# Fitting a minibinder to a HAD-superfamily hydrolase

A tryptophan, with its broad aromatic ring, sits on a helix of the target, a putative HAD-superfamily hydrolase from Flavobacteriaceae. Around it lie tyrosines, a proline and many acidic side chains.

Target sequence: MKAKEHITDLFFDLDHTIYDFDKNSALTFHAVFSDLKLEGTQDFMTHFKPINDYYWEKYAREEITHDFLRYGRLKDTFEAIDVNVSDEHIYHIADYFIENLTNYSHVFQDAYETLDQLKSKYRLHIITNGPEKVQEKKLKNSKLEHYFETVTNSEKAGVKKPHPGIFQYALSQANADPQNSLMIGDNIKADIHGALNVGMDVIWFNEFQLENADNITEIHHLKQLLDLL

Starting binder: MTKKEREYLEAMEKLYFTMKRELKKVKAILKDYKKRGPKAYGGLTYAQVKKKAFKKFKKAIKPPVKRYFKLKPYSNGYSL

A model of the two together, with the target as the first chain:
Amino acid sequence: MKAKEHITDLFFDLDHTIYDFDKNSALTFHAVFSDLKLEGTQDFMTHFKPINDYYWEKYAREEITHDFLRYGRLKDTFEAIDVNVSDEHIYHIADYFIENLTNYSHVFQDAYETLDQLKSKYRLHIITNGPEKVQEKKLKNSKLEHYFETVTNSEKAGVKKPHPGIFQYALSQANADPQNSLMIGDNIKADIHGALNVGMDVIWFNEFQLENADNITEIHHLKQLLDLL
Amino acid sequence: MTKKEREYLEAMEKLYFTMKRELKKVKAILKDYKKRGPKAYGGLTYAQVKKKAFKKFKKAIKPPVKRYFKLKPYSNGYSL
């Protein structure tokens, strides 16, 4: 536990670490499904999550465009739940989701209390792969802006996690040394291995208690950071 | 590519392919019901046949879903 006493700066991922993306996404989709009077959508999120992950992986490999991702993940999900939706409605839902997701501001349990306490001892920062405009709205509408001295997104840095450049950019903006910095995130490849590769310490937010083959320091609930830091 | 990365990608592709294949089976059953009617299905209604078909679909995709999530770290879910 004393190994963390030299840390001065904490770098957080936003989505799936502080911002409860799945819950807010479900609420956003529920709102537009209600507006369109779509029925039979109670299982939408169960199928959407793995399909969305598939599409994002293909997009990351440059096998599909972002426009195709926005359409295809919705089309495939509606087919999986047996809901007939026109292409016109699919594009409407895709636009609605991007425009309205940030109206939903749920964070993981005890996030505000945890950040309140950490801010008294550490400088706090964000590193996100999400687009600048959307991520800024999430921070503002969730009342998270005041916690963070710097916010790095992939558009500012020109590259995405786990590329070392985004971590180096974030450290430079924070005026922080990697040896005094610690990354907290949910994605083992993008967040944890990315930060380790540039010399930062790490804590894995492993909410679902996935296998920890590499013996990475992990938490399952954000409040556990207060025990480790 | 590491072994762990390869296993994850294979699990992701297997999940997606299994889902598409099993959904095609559901669609085929429902199309057959519309063609041959309740007599071909023991007098069950379209809704009952559809419910049974999707129950089989959910059961068939459960193992690859479980393996996918066991291998994948939690996604950032990008704002998209």

The 80-residue binder has two helices and a short tail. Helix 1 runs across target Ile51, Tyr54, Glu57 and Asp76, while helix 2 meets target Pro50, Asp53 and Asp82. The tail rests on the tryptophan, Trp56.

Every structure and binding effect described here is computed, with nothing measured at the bench. Each candidate makes substitutions in the current lead, the best binder so far, and is compared with it.

## 1. K4V/Y16L

The K4V/Y16L change seems to hurt predicted binding, so the starting design stays. In binder helix 1, Lys4 only grazes target Ala213, whereas Tyr16 lies against target Tyr54 and hydrogen-bonds to Asp76. Leucine has neither ring nor hydroxyl, making Y16L the likelier cause, but the candidate has no reliable pose in which to check this.

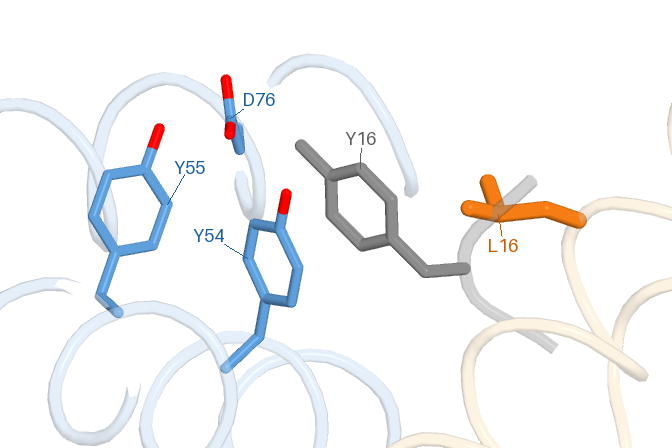
Y16L near target Tyr54, Tyr55 and Asp76, with the old side chain gray, the new one orange and target residues blue. In every panel, a dashed line is a polar contact in that particular model; the text goes by what most predictions agree on, which may be fewer bonds.

## 2. M12L/V65Y

Binding-wise, the M12L/V65Y variant is predicted to be greatly improved, and it becomes the current lead. In helix 1, binder Met12 touches target Tyr54 and Glu57; leucine instead settles against Pro50, Asp53 and Tyr54. In helix 2, binder Val65 has no lasting contact, but tyrosine reaches target Thr46 and Pro50 and hydrogen-bonds to the Thr46 backbone.

Elsewhere, binder Tyr16 picks up target Tyr55, and binder Phe69 meets target Phe208. Covering the proline's nonpolar ring from both helices plausibly helps, although neither substitution can be credited alone.

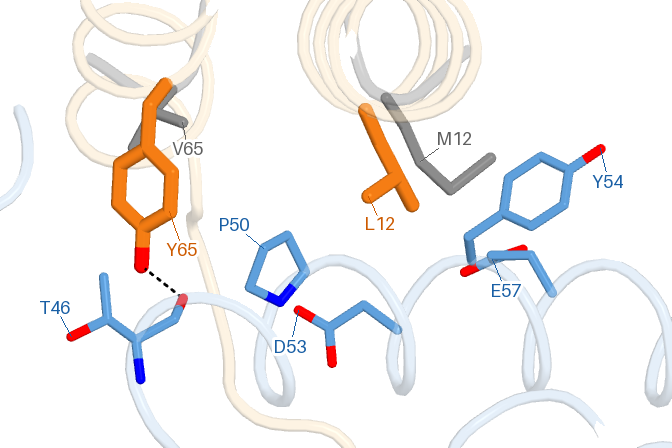
M12L and V65Y with target Thr46, Pro50, Asp53, Tyr54 and Glu57.

## 3. L23Y/Y68R

With L23Y/Y68R, predicted affinity worsens sharply, and both substitutions are dropped. In the lead, binder Leu23 in helix 1 leans on target Glu79, while binder Tyr68 in helix 2 covers target Pro50 and hydrogen-bonds to Asp53. Tyrosine may crowd the first spot, and arginine may cover a proline poorly. Without a dependable pose, both ideas remain guesses.

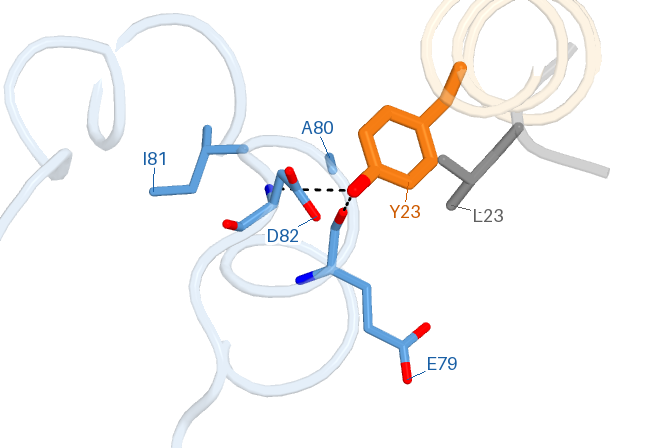
L23Y beside target Glu79, Ala80, Ile81 and Asp82.

## 4. K20R/I61R

The K20R/I61R change is predicted to hurt, and the lead stands. Binder Arg20 in helix 1 keeps lysine's salt bridge to target Asp76 and adds Glu79. Binder Arg61 in helix 2 hydrogen-bonds to target His47, which isoleucine only brushes.

However, binder Met19 loses target His47, binder Lys58 loses its bridge to target Asp43, and binder Tyr65 loses its hydrogen bond. The long arginines may cost their neighbours more than they contribute.

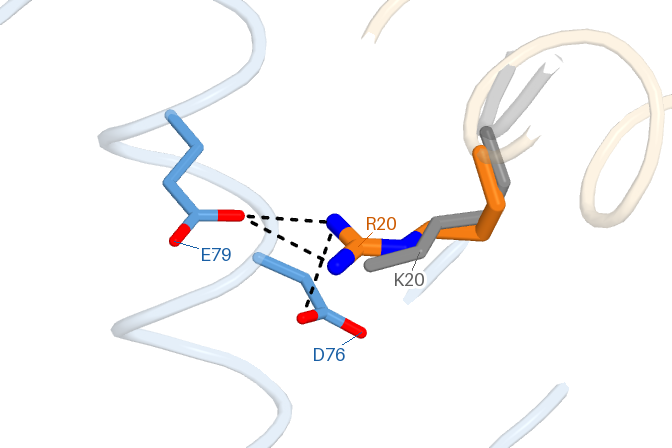
K20R with target Asp76 and Glu79.

## 5. Y16K/Y74L

In modelled binding, the Y16K/Y74L variant is severely impaired and is set aside. The binder adopts a different pose. Its position 16 leaves target Tyr54, Tyr55 and Asp76, and the lysine pairs with target Asp22 and Glu207. At the end of helix 2, binder Tyr74 touches target Asn187, but leucine finds no steady partner. Either lost ring could have helped hold the earlier orientation.

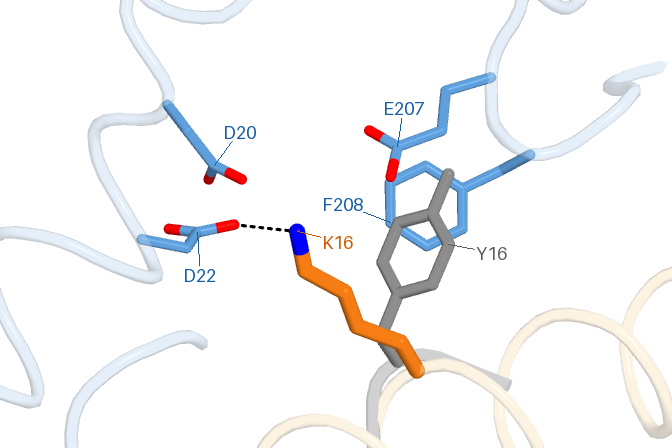
Y16K near target Asp22, Glu207 and Phe208, with the old binder laid onto the new pose.

## 6. M19Q/K50V

For M19Q/K50V, computed affinity falls steeply, so neither is kept. In the lead, binder Met19 in helix 1 nestles against target His47 and Ile51, and binder Lys50 in helix 2 forms a salt bridge with target Asp82. Glutamine makes a greasy contact polar, and valine removes a charge pair. Either could matter, but no trustworthy pose emerges.

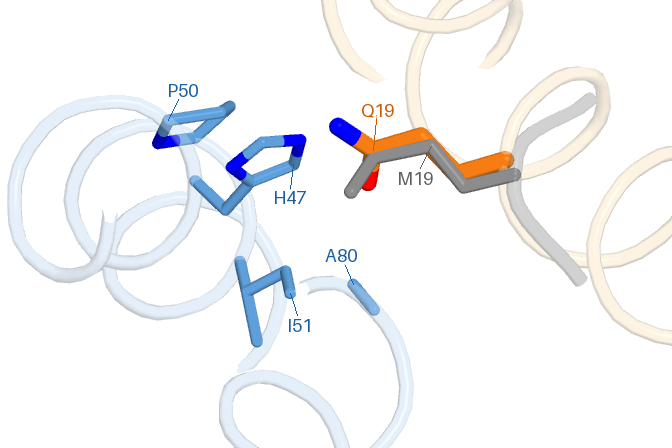
M19Q near target His47, Pro50, Ile51 and Ala80, with the variant laid onto the earlier pose.

## 7. F54R/S79F

The F54R/S79F change seems to do little to predicted binding, and the lead is retained. Binder Arg54 in helix 2 lies against target Asp82, as phenylalanine does, and adds a hydrogen bond to the Ala80 backbone. In the tail, binder Phe79 trades serine's glancing contacts for target Asp15. Binder Lys50 loses its packing against target Asp82, so gains and losses may cancel.

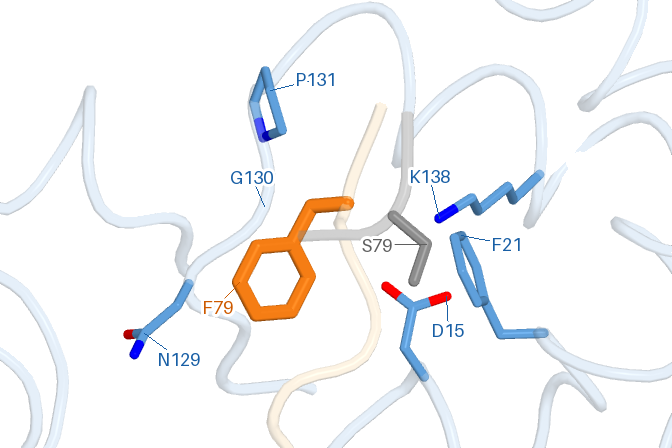
S79F near target Asp15, Phe21 and Asn129, with the old binder laid onto the new pose.

## 8. K20N/S75Y

Binding-wise, the K20N/S75Y variant is predicted to be improved, and it becomes the current lead. Binder Asn20 gives up the salt bridge to target Asp76. In the tail, binder Tyr75 keeps serine's backbone hydrogen bond to target Asn187 and exchanges contact with target His16 for packing and a hydrogen bond at Glu57.

The pose shifts, bringing binder Phe69 onto target Leu210 and pairing the backbones of binder Pro73 and target Ile188. This reseating may explain the gain, though either substitution could drive it.

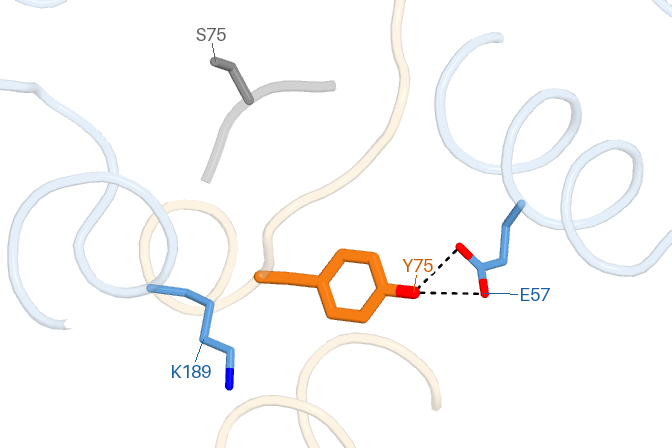
S75Y with target Glu57 and Lys189, with the old binder laid onto the new pose.

## 9. F17M/F57S

With F17M/F57S, predicted affinity is roughly maintained, and the lead stays. Binder position 17 in helix 1 skims target Tyr54 with either side chain. Binder Ser57 in helix 2 loses phenylalanine's contact with target Ala80, but binder Leu23 takes up that surface, which may compensate. Neither ring appears essential to the interface.

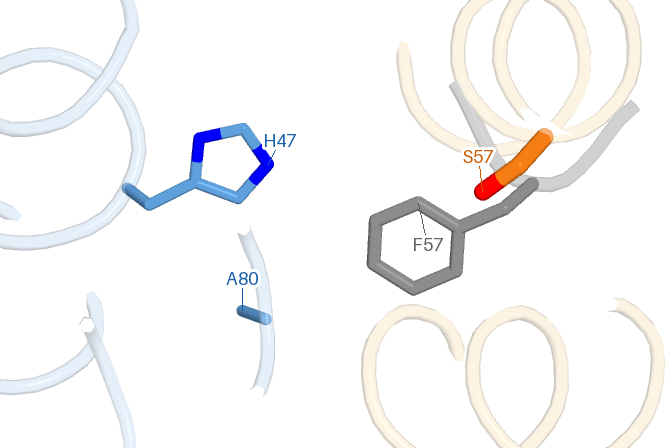
F57S near target His47 and Ala80.

## 10. Y68H/Y74L

The Y68H/Y74L change is predicted to hurt badly and is discarded. Binder His68 preserves tyrosine's contacts with target Pro50 and Asp53. Binder Leu74 still touches target Ile188 and gains a backbone bond to Lys189, but loses the hydrogen bond to the Glu211 backbone.

Along helix 1, binder Tyr8, Leu12 and Met19 lose target Asp53, Pro50 and His47, respectively. Other contacts form, however, so these losses only partly explain so large a drop.

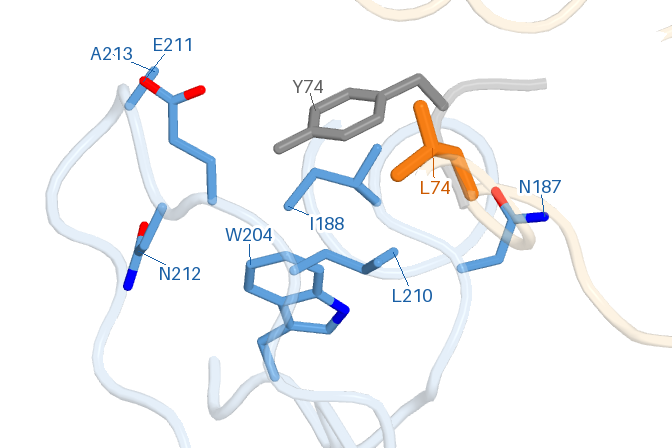
Y74L among target Ile188, Trp204, Leu210 and Glu211.

## 11. F54Y/Y78W

In computed binding, the F54Y/Y78W variant is essentially unchanged and is not adopted. Binder Tyr54 stays against target Asp82 and adds a hydrogen bond to the Glu79 backbone. In the tail, binder Trp78 rests on target Trp56 just as tyrosine does. Both swaps preserve aromatic packing, and the new hydrogen bond may merely replace one to water.

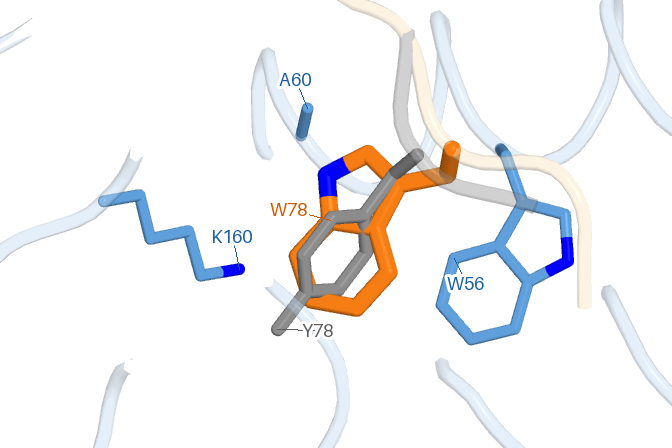
Y78W with target Trp56, Ala60 and Lys160.

## 12. P73I/S79T

For P73I/S79T, expected affinity holds about level, leaving the lead in place. Near the end of helix 2, binder Ile73 keeps proline's backbone bonds to target Ile188 and Lys189 and its packing against Trp204 and Leu210. Binder Thr79, like serine, hardly meets the target. Another compact, nonpolar side chain apparently serves at position 73.

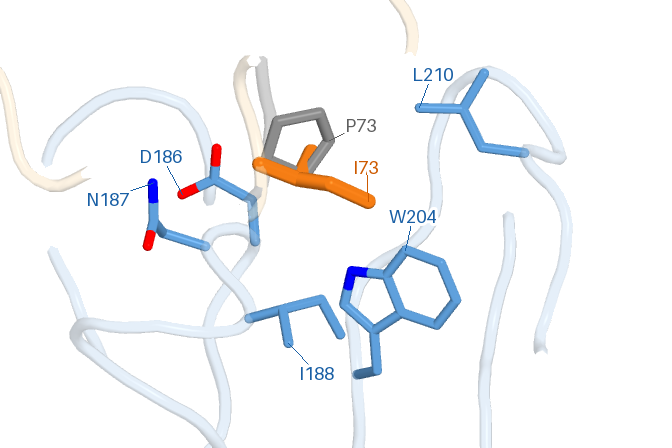
P73I beside target Ile188, Trp204 and Leu210.

## 13. Y75F/L80E

The Y75F/L80E change seems to do almost nothing to predicted binding and is not carried forward. Binder Phe75 loses the hydrogen bond to target Glu57 but keeps the packing, suggesting that the hydroxyl is dispensable. At the tail's tip, binder Glu80 still touches target Phe21, but loses leucine's backbone bonds to target Trp56 and Arg73 and approaches the like-charged Asp15. A new backbone bond from binder Ser79 to target Asn52 may offset this.

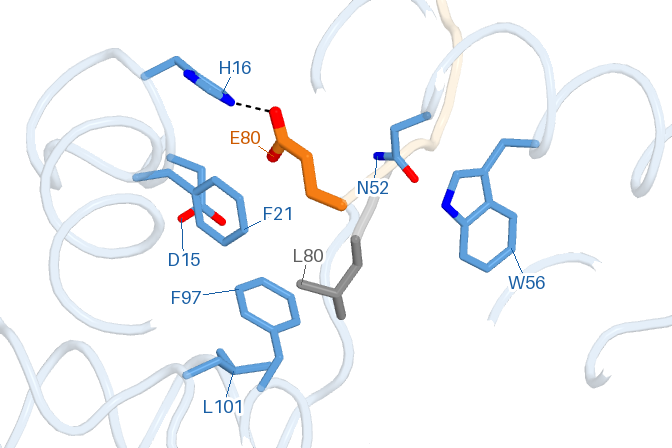
L80E near target Asp15, Phe21, Asn52 and Trp56.

## 14. K72N/Y78L

Binding-wise, the K72N/Y78L variant is predicted to be heavily impaired, and the lead remains. Binder Asn72 in helix 2 loses lysine's salt bridge to target Asp53, and binder position 78 leaves target Trp56 for Phe21 and Phe48. The pose shifts, and binder Pro73 loses its backbone pairing. The charge, the ring or both probably help keep this end seated.

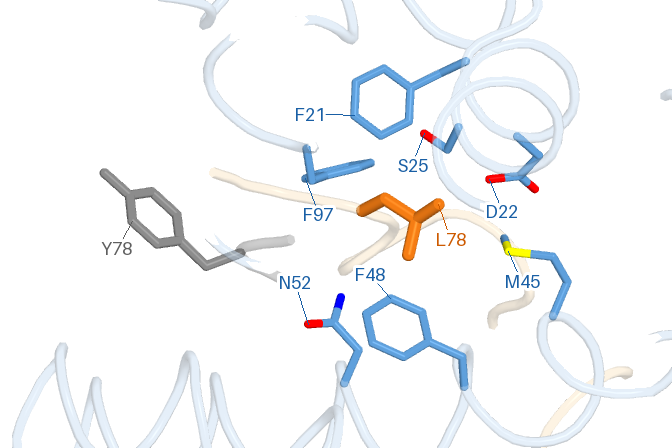
Y78L near target Phe21, Phe48 and Asn52, with the old binder laid onto the new pose.

## 15. N76Y/Y78W

With N76Y/Y78W, modelled affinity is about the same, so neither is kept. In the tail, binder Asn76 hydrogen-bonds to the backbone of target Lys161 and touches Lys189 and Ala190; tyrosine bonds to target Asn129 and lies against Asn187 and Ala190. Binder Trp78 keeps target Trp56 and extends to Tyr59 and Ala60. Touching more surface brings no evident benefit here.

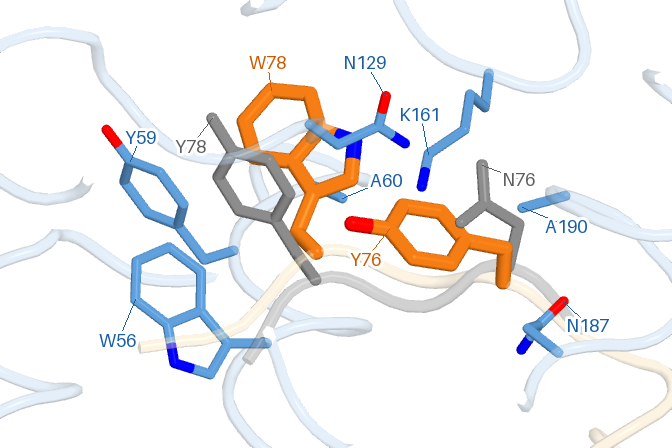
N76Y and Y78W with target Trp56, Tyr59, Asn129 and Ala190.

## 16. K4R/L80V

The K4R/L80V change is predicted to make little difference, and the lead stands. Binder Arg4 forms a salt bridge with target Asp214 that lysine lacks, but a charge pair near the helix end may be too exposed to add much. Binder Val80 preserves leucine's contact with target Phe21 and the backbone bonds to Trp56 and Arg73.

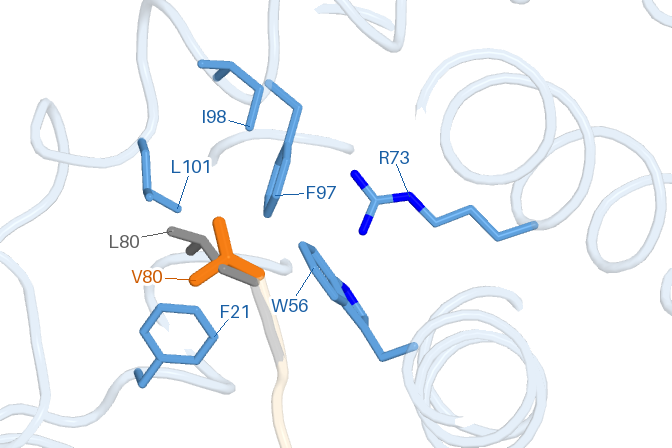
L80V with target Phe21, Trp56 and Arg73.

## 17. P73Y/L80E

In predicted binding, the P73Y/L80E variant is impaired and is dropped. Binder Tyr73 trades target Trp204 for Phe208 and loses the backbone bond to Lys189, while neighbouring binder Tyr74 loses its bond to target Glu211. Binder Glu80 keeps target Phe21 and Arg73 but releases Trp56. Since L80E is tolerated alongside Y75F, suspicion falls on the bulky ring at position 73.

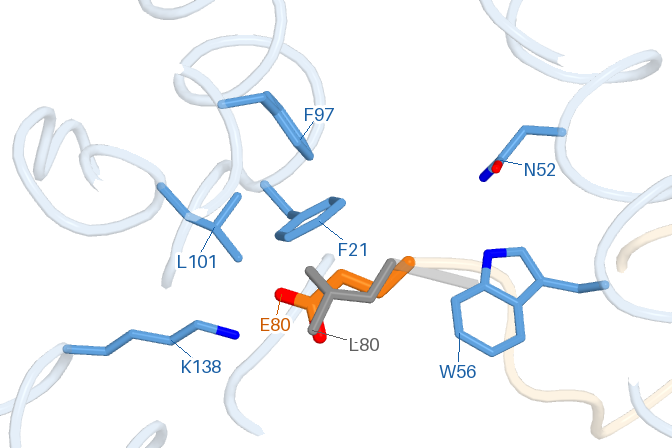
L80E among target Phe21, Trp56, Phe97 and Leu101.

## 18. N76S/L80Q

For N76S/L80Q, computed affinity worsens, and the lead is kept. Binder Ser76 still touches target Lys189 and Ala190 but lacks asparagine's bond to the Lys161 backbone. Binder Gln80 loses leucine's contacts and only brushes target Asp15. Binder Tyr74 also loses its hydrogen bond and binder Tyr75 its packing, suggesting a generally looser tail.

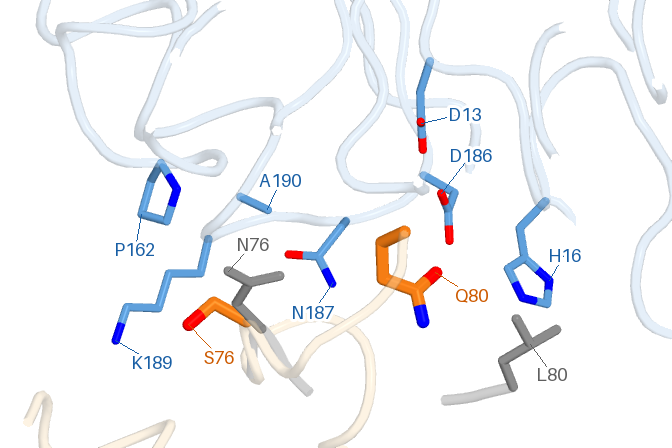
L80Q and N76S near target His16, Pro162, Lys189 and Ala190, with the old binder laid onto the new pose.

## The final design and what the target wants

The best design overall is candidate 8, which carries M12L/K20N/V65Y/S75Y. It is predicted to bind far better than the start, with a confidently modelled interface.

Final binder: MTKKEREYLEALEKLYFTMNRELKKVKAILKDYKKRGPKAYGGLTYAQVKKKAFKKFKKAIKPPYKRYFKLKPYYNGYSL

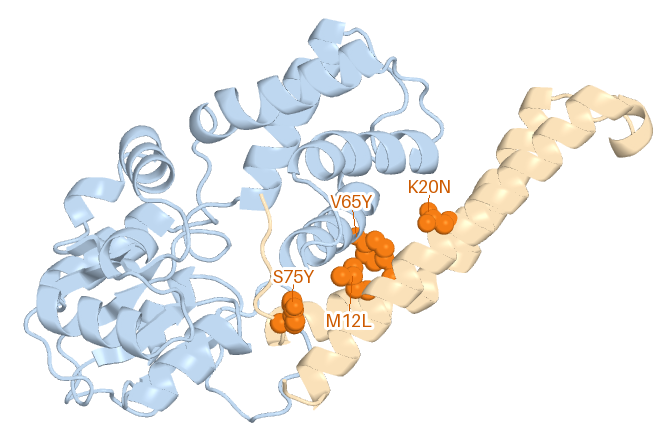
The final complex, with the target pale blue, the binder pale orange and side chains that differ from the start as orange spheres.

The predictions favor nonpolar and aromatic cover for the target helix bearing Pro50 and Tyr54. On the binder, that means leucine at 12, methionine at 19, and tyrosines at 16, 65 and 68, which both pack and hydrogen-bond. Binder lysines at 50, 58 and 72 complement the surrounding acids.

Toward the binder's tail, they favor proline or isoleucine at 73, tyrosine at 74, a ring at 75, and tyrosine or tryptophan at 78 against target Trp56. Binder positions 17, 54, 57 and 79 look tolerant, as does 80 in some combinations.

The predictions disfavor candidates that replace binder tyrosines 16, 68 or 74, remove the ring at 78, put tyrosine at 73 or serine at 76, or add arginines at 20 and 61. Because substitutions come in pairs, each assignment is an inference. Throughout, an extra salt bridge or hydrogen bond appears to count for less than keeping the helices and tail seated together.